The starting design is a 116-residue nanobody that sits against a largely helical face of its target, a type II toxin-antitoxin system RelE/ParE family toxin from Duganella. Every structure and binding outcome here comes from prediction, not measurement.

Target sequence: MFTVVIRPRAAADFEASYDYYARVASPSVAESFSNDFQSVCDLIASLPEIGSRRFAHLFPGKNLRSWSLHRFPVRVVYLVGRKQVEIVAVEHERREPLSASGEQENSRSGAPLRCRAMYAVGNV

Starting nanobody: EVQLVESGGGLVQAGGSLGLSCSASGLTSSIGSYGWYRQAPGKQREFVARIFRNGLAFYADTVKGRFTISRDNAKNTVYLQMNSLKPEDTAVYYCSSRDSGAQDYWGQGTLVTVSS

Backbone model:
Amino acid sequence: MFTVVIRPRAAADFEASYDYYARVASPSVAESFSNDFQSVCDLIASLPEIGSRRFAHLFPGKNLRSWSLHRFPVRVVYLVGRKQVEIVAVEHERREPLSASGEQENSRSGAPLRCRAMYAVGNV
Amino acid sequence: EVQLVESGGGLVQAGGSLGLSCSASGLTSSIGSYGWYRQAPGKQREFVARIFRNGLAFYADTVKGRFTISRDNAKNTVYLQMNSLKPEDTAVYYCSSRDSGAQDYWGQGTLVTVSS
């Protein structure tokens, strides 16, 4: 089993999506989202090479993979290391992975800055 | 009115362990996530750990492998188990919570001092 770690930005992305679903749908939908995300973490911990290499060209020389949540239009983008999987993004499927400078497709997601403020540690 | 009360802070020797807890009261909605933050003298408040209702947890790199966050949903309580403590872990530790309406609440803080 590989250890799963998450970058501060990806954690902020996850929290923004969780809060979005809790606010605009319901607490139970947000819990379903977090359970679906946890299932992906368990999968890539046991089968790290299962994810698509569709976006690998964006990170030459890195083992970049992606896997979509089952019930939500959200993808998990991760790097496969020796004994760990590093989640680098949790974002809407219509966006290019790690498109920090690009236009946001998800105009309903107005909370990422608030989540990032809560995850400022480790962003030196 | 939601209130968060931290407890368990104190003085501990380097290499030692300490457990913090934070109880939430006055809830009108479920708590989606709890967080622990800390602020050392002369420094900015920094993220330590966060835990979601289903047990999913995120950690700052500086505490990963040493600290464990957990929660008891029935007691509306979040915990931080701190092991292998170092002098640089000395800080006031703050509990936070975020309810289903995305409202943040903060505790008063509890002081942890790690002596060398």

Numbering runs sequentially along each chain, without an antibody scheme. The binder's CDR2 loop makes most of the contact. Its F52 lies against target F14, E15 and Y18, its L56 against target F14 and F37, and its F58 against target I6, A11 and F14. Binder N54 hydrogen-bonds to target S34 and N35, and binder R53 rests on target E31. Elsewhere on the binder, framework K64 touches target V5, and R98 in CDR3 forms a salt bridge with target D19.

Each trial makes one mutation in the incumbent, the best binder so far.

## Trial 1: G32F

Is G32F predicted to bind more strongly, more weakly or the same? Far more weakly. In CDR1, the glycine only grazes target Y18, and with phenylalanine the binder cannot be placed reliably. A rigid ring may be too much for this space.

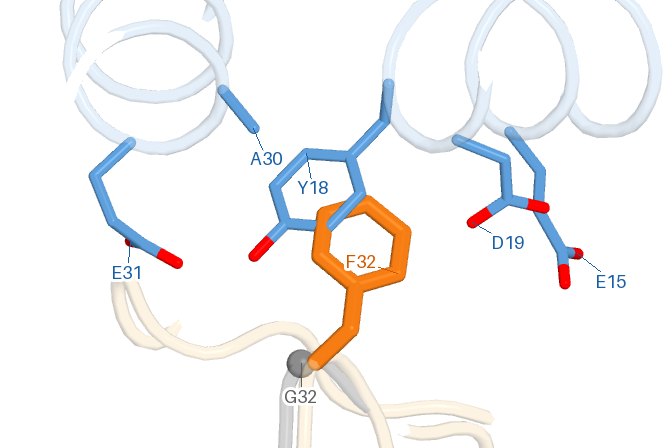
G32F laid onto the earlier pose, with the old side chain gray, the new one orange, and target residues including E15, Y18 and D19 blue. Here and below, any dashes link polar atoms that lie close in one sampled model; the text follows the consensus of the predictions, so the two can differ.

## Trial 2: F52L

Would the F52L variant lose grip on the target? Yes, its predicted grip loosens greatly. The phenylalanine lies across target F14, E15 and Y18, while the leucine variant finds no convincing position. Leucine is also hydrophobic, but probably cannot match a flat ring among aromatic neighbours.

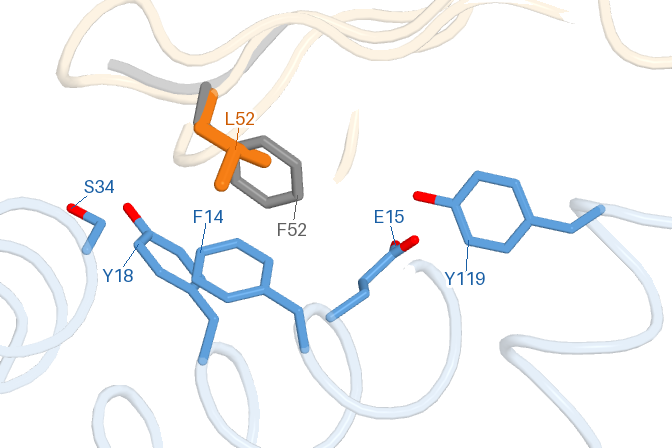
F52L laid onto the earlier pose, with target F14, E15 and Y18.

## Trial 3: F58I

Does F58I disrupt association with the target? Yes, severely, in the prediction. The ring covers target I6, A11 and F14, and no dependable complex emerges without it. Isoleucine, shorter and branched near the backbone, may not span that patch.

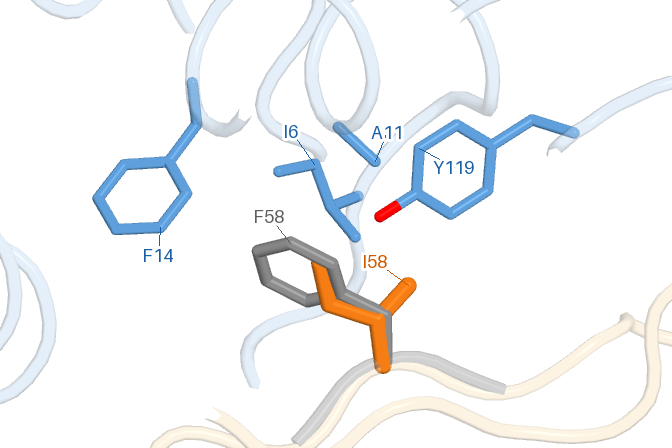
F58I laid onto the earlier pose, with target I6, A11 and F14.

## Trial 4: A102G

Where does A102G belong: stronger binder, weaker binder or no change? It is predicted to be much weaker. This CDR3 alanine has no steady contact with the target, yet the variant's placement becomes uncertain. The contacts do not explain this, though glycine may make the loop floppier.

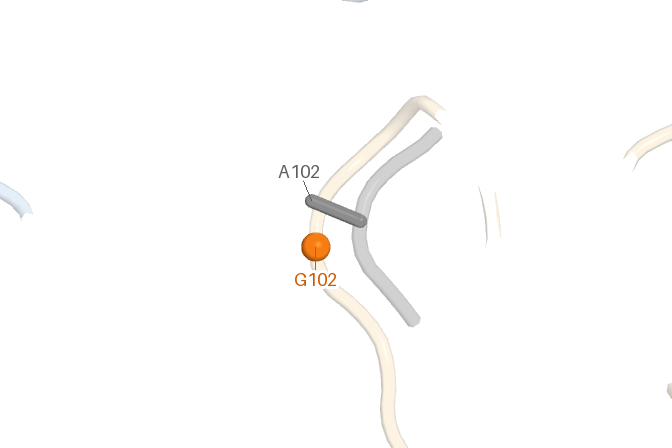
A102G laid onto the earlier pose, with no target residue close enough to draw.

## Trial 5: R98E

If R98E were made, would its hold slacken? Yes, its modelled hold is far looser. Arginine pairs with the negative charge of target D19, and the glutamate variant has no reliable fit. Repulsion between the acids is a plausible cause.

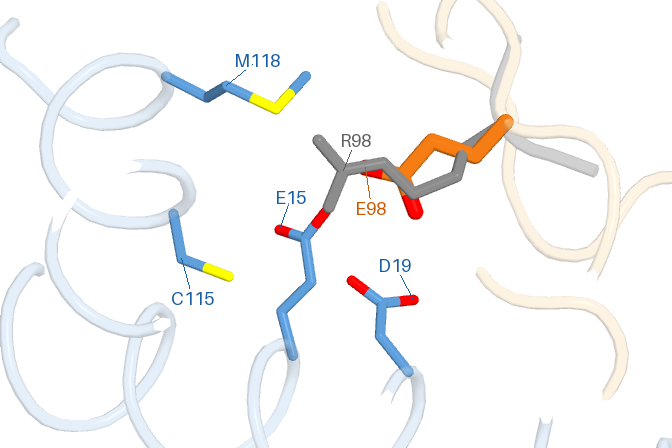
R98E laid onto the earlier pose, with target E15 and D19.

## Trial 6: L56P

Does L56P interfere with association? Yes, predicted association suffers badly. Leucine nestles against target F14 and F37, whereas proline leaves the binding arrangement unresolved. Proline offers less hydrophobic reach and constrains the backbone, and either could matter.

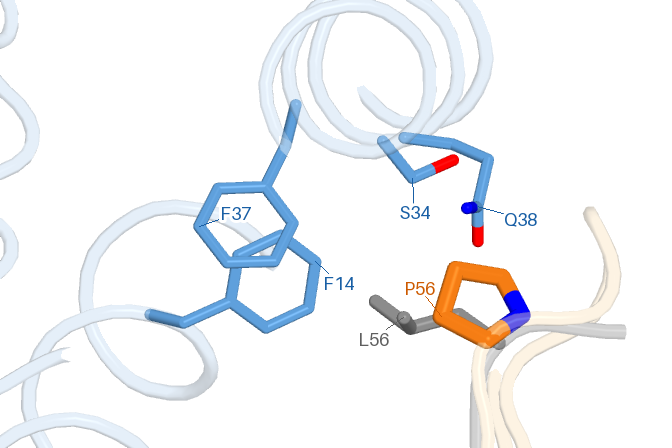
L56P laid onto the earlier pose, with target F14 and F37.

## Trial 7: F58L

Does F58L count as stronger, weaker or unchanged? Its computed binding is far weaker. No trustworthy arrangement replaces the ring's contacts with target I6, A11 and F14. Leucine branches farther out than isoleucine, so branching near the backbone is unlikely to be the whole problem here.

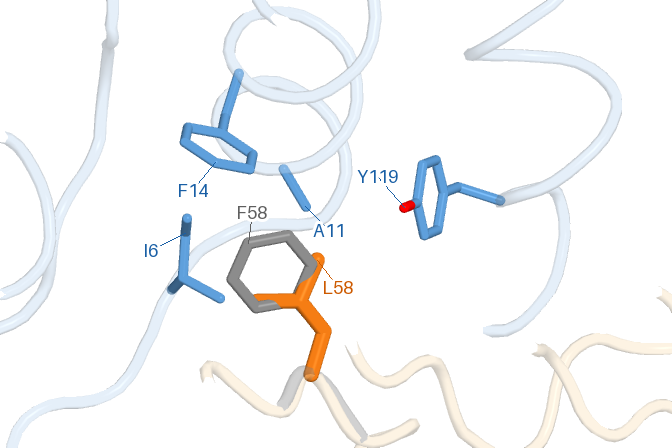
F58L laid onto the earlier pose, with target I6, A11 and F14.

## Trial 8: N54H

Would N54H cost the binder its grip? Yes, a large loss is predicted. Asparagine hydrogen-bonds to target S34, including its backbone, and to target N35. Histidine can form such bonds too, but this variant has no clear placement, perhaps because the ring holds its polar atoms in different positions.

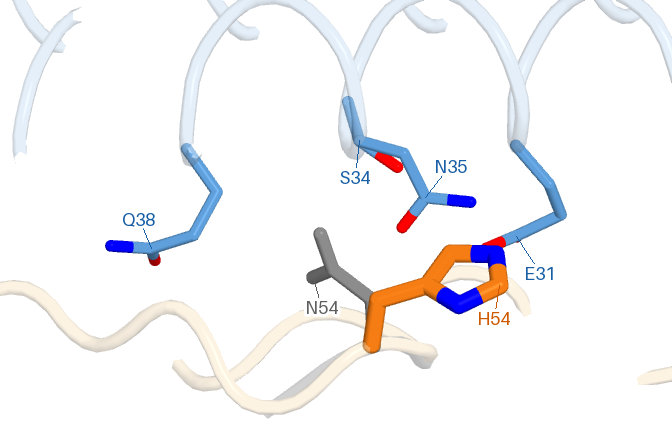
N54H laid onto the earlier pose, with target S34, N35 and Q38.

## Trial 9: F52T

Does F52T upset the association? Yes, the modelled association is much poorer. With small, polar threonine replacing the ring beside target F14, E15 and Y18, the complex is ill defined. Together with F52L, this suggests that the site needs a broad aromatic surface.

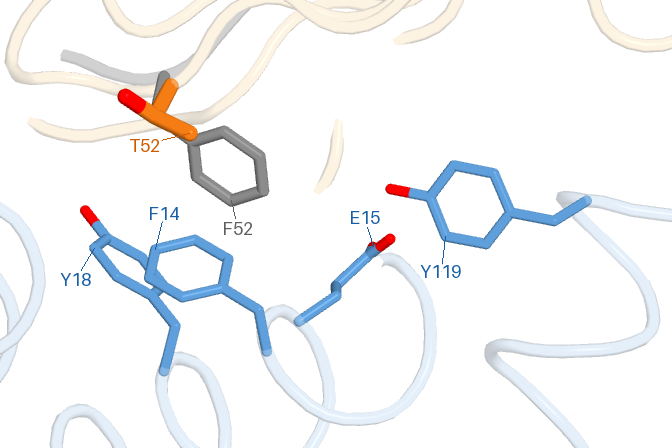
F52T laid onto the earlier pose, with target F14, E15 and Y18.

## Trial 10: R98P

Is R98P a gain, a loss or neither? A large loss in predicted binding. Proline cannot form the salt bridge to target D19, and the variant has no dependable position. Both replacements remove the positive charge, which points to that bridge, although proline could also distort CDR3.

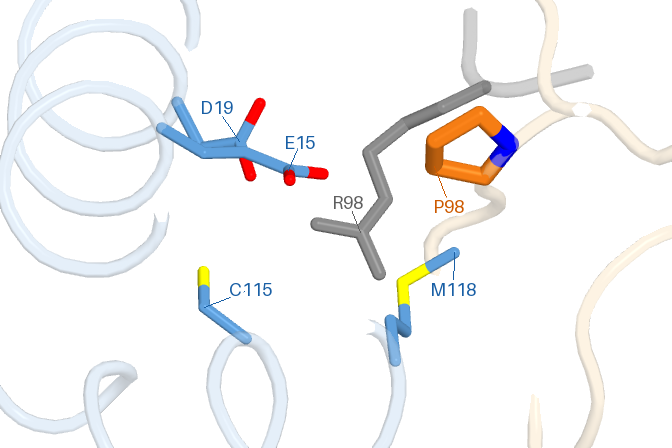
R98P laid onto the earlier pose, with target E15 and D19.

## Trial 11: F58M

Would the F58M variant hold the target less tightly? Yes, it is expected to hold far less tightly, and the starting design remains the incumbent. Methionine is long and flexible, yet yields no credible fit where phenylalanine meets target I6, A11 and F14. Hydrophobicity alone appears insufficient.

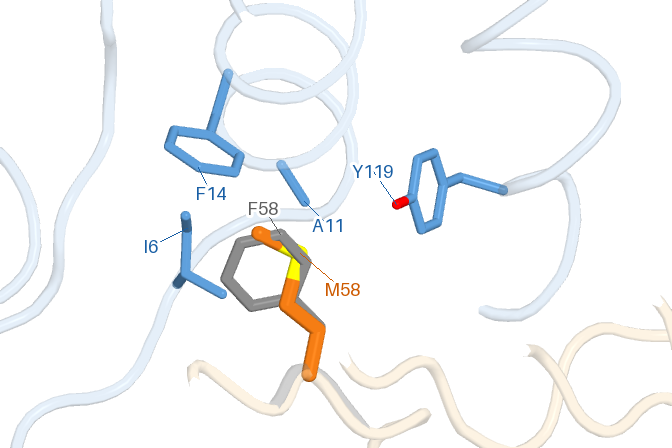
F58M laid onto the earlier pose, with target I6, A11 and F14.

## Trial 12: A102V

Does A102V disrupt association? No, predicted association is promoted, and this variant becomes the incumbent. The binder shifts on the target, but neither alanine nor valine makes steady contact, so direct contacts do not explain the gain. Valine may restrain a loop that glycine loosens.

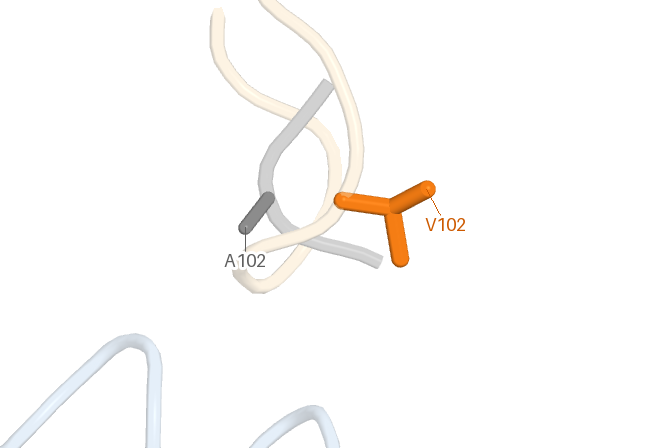
A102V with the old binder laid onto the new pose and no target residue close enough to draw.

## Trial 13: G32L

Which bin suits G32L: stronger, weaker or no change? Stronger, by prediction, so it joins A102V in the incumbent. By now the glycine's backbone hydrogen-bonds to target Y18. Leucine keeps that bond and adds side-chain contact with target Y18, A22 and P27. As the pose shifts, binder N54 meets target E31, and binder V102 reaches target D19 and R23.

Leucine plausibly fills a hydrophobic nook that suits a rigid ring less well. However, G32F was tried without A102V, so shape may not be the only difference.

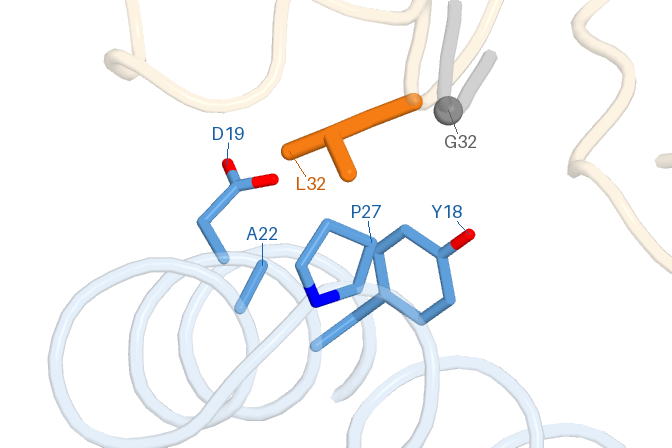
G32L with target Y18, D19, A22 and P27.

## Trial 14: R53L

If R53L were made, would it lose grip? No, its predicted grip tightens, and the incumbent now carries A102V, G32L and R53L. Going into this trial, the arginine forms a salt bridge with target E31. Leucine instead lies against target P27 and E31, and its backbone hydrogen-bonds to target Y18. The pose adjusts, and binder N54 loses its touch on target E31.

The new packing and hydrogen bond apparently outweigh the salt bridge, an interaction that often contributes little when exposed to water.

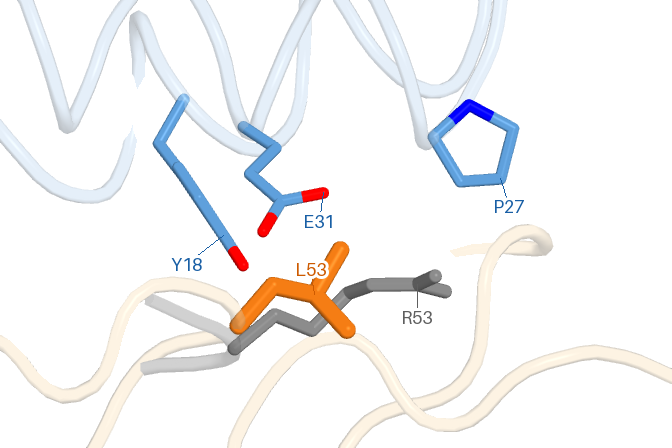
R53L with target Y18, P27 and E31.

## Trial 15: Y59M

Does Y59M disturb association? No, computed association is about the same, and the incumbent stays. The tyrosine bonds backbone to backbone with target A120, and methionine does so with target M118 in a shifted pose. Binder L56 gains contact with target Y119 as binder F47 and F58 lose it, and binder A57 loses its backbone bond to target G122. This end of the target seems able to accept more than one arrangement.

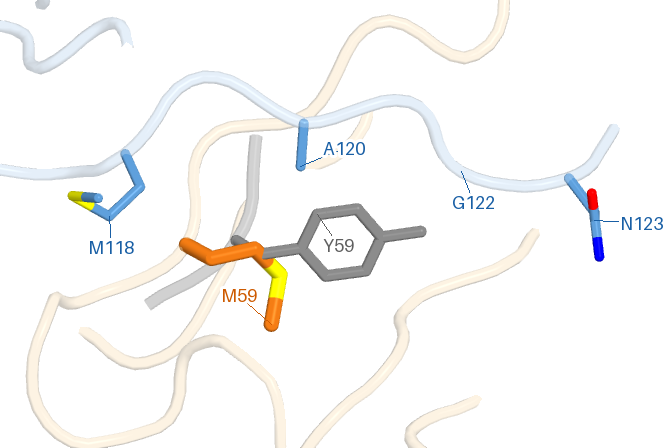
Y59M with target M118, A120 and G122.

## Trial 16: F58W

Does F58W make a stronger binder, a weaker one or an equal one? A weaker one in the prediction, so it is not kept. Tryptophan retains phenylalanine's contacts with target I6, A11, F14 and F37, touches target C115 and hydrogen-bonds to target E15, but gives up target Y119 and V121.

As the pose shifts, binder F47 also leaves target Y119, and the backbone bonds from binder A57 and Y59 to target G122 and A120 disappear. The larger ring probably displaces this target strand at a cost its new contacts cannot repay.

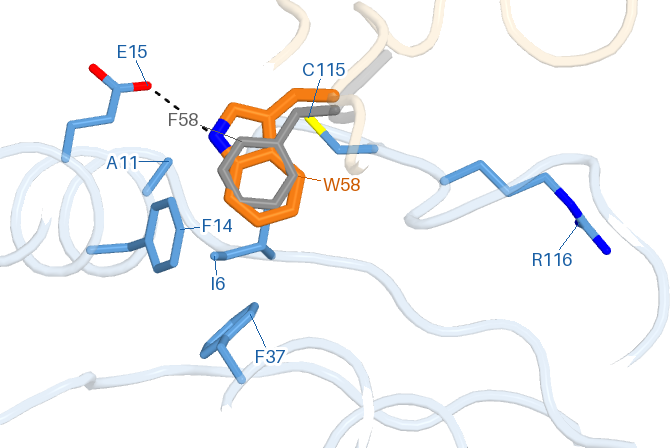
F58W with target I6, A11, F14, E15, F37 and C115.

## Trial 17: L53F

Would L53F loosen the binder's hold? Yes, the modelled hold weakens, and leucine stays. Leucine touches target P27 and E31 and bonds through its backbone to target Y18. With phenylalanine, the binder takes a different pose in which this position has no lasting contact. The ring may be too bulky for leucine's place.

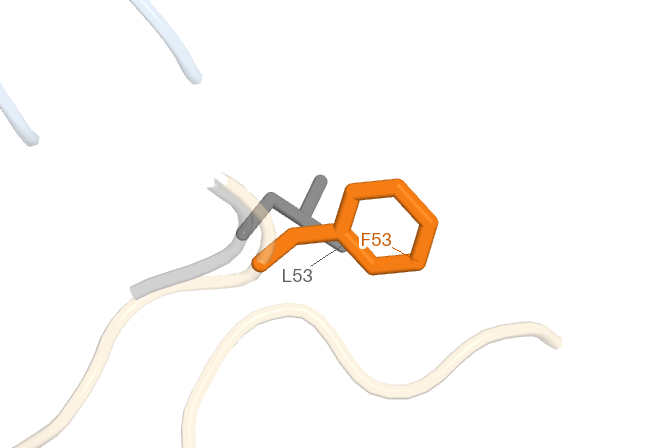
L53F with the old binder laid onto the new pose and no target residue close enough to draw.

## Trial 18: G55Q

Does G55Q hinder association? No, predicted association is essentially unaffected, and the incumbent is retained. Glycine just brushes target G122 and N123, and glutamine extends that faint contact to target V124. There seems to be room for a side chain, but little for this one to hold.

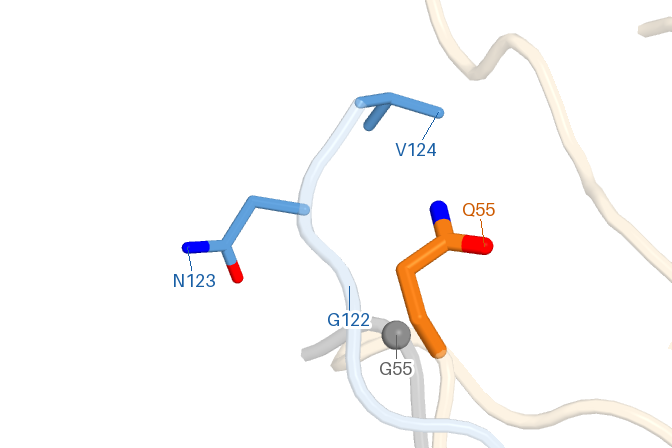
G55Q with target G122, N123 and V124.

## Trial 19: N54I

How does N54I sort: stronger, weaker or unchanged? It is predicted to be far weaker and is not kept. In the incumbent, asparagine hydrogen-bonds to target S34, N35 and Q38. Isoleucine's side chain cannot, and the variant has no reliable placement. Taken with N54H, this suggests that both polarity and compact shape matter.

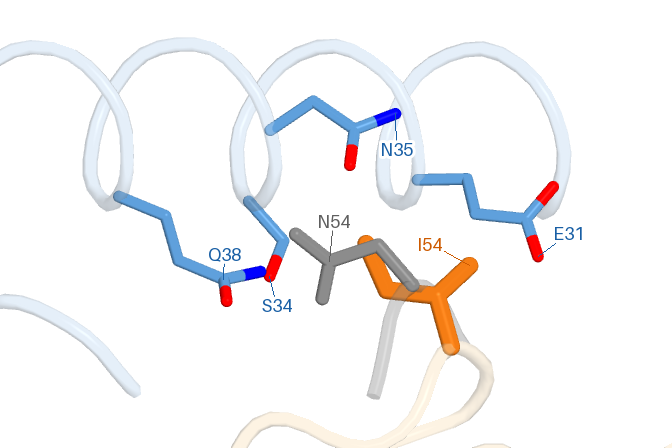
N54I with target S34, N35 and Q38.

## The resulting design

The best design overall carries G32L, R53L and A102V, and is predicted to bind far better than the start, with a confidently modelled interface.

Final nanobody: EVQLVESGGGLVQAGGSLGLSCSASGLTSSILSYGWYRQAPGKQREFVARIFLNGLAFYADTVKGRFTISRDNAKNTVYLQMNSLKPEDTAVYYCSSRDSGVQDYWGQGTLVTVSS

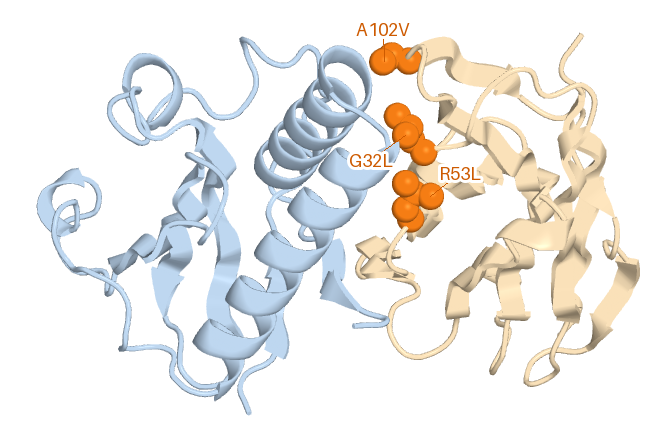
The whole final complex, with the target pale blue, the binder pale orange and the side chains that differ from the start as orange spheres.

## What this target wants

The predictions favor a hydrophobic CDR2 core around target F14, with phenylalanine at binder positions 52 and 58 and leucine at 56. Beside it, they favor asparagine at binder 54 for target S34, N35 and Q38, and arginine at binder 98 for target D19. Binder R50 also pairs with target E15, and the backbones of binder A57, Y59 and D61 bond to target G122, A120 and M118, though no trial isolates their worth.

The predicted gains come from medium-sized aliphatic side chains around that core: leucines at binder 32 and 53 near target Y18 and P27, and valine at binder 102, which ends up against target D19 and R23. Binder positions 55 and 59 tolerate the mutations tried, without benefit.

The predictions argue against non-aromatic replacements at binder 52 or 58, tryptophan at 58, phenylalanine at 32 or 53, histidine or isoleucine at 54, proline at 56 or 98, an acid at 98, and glycine at 102.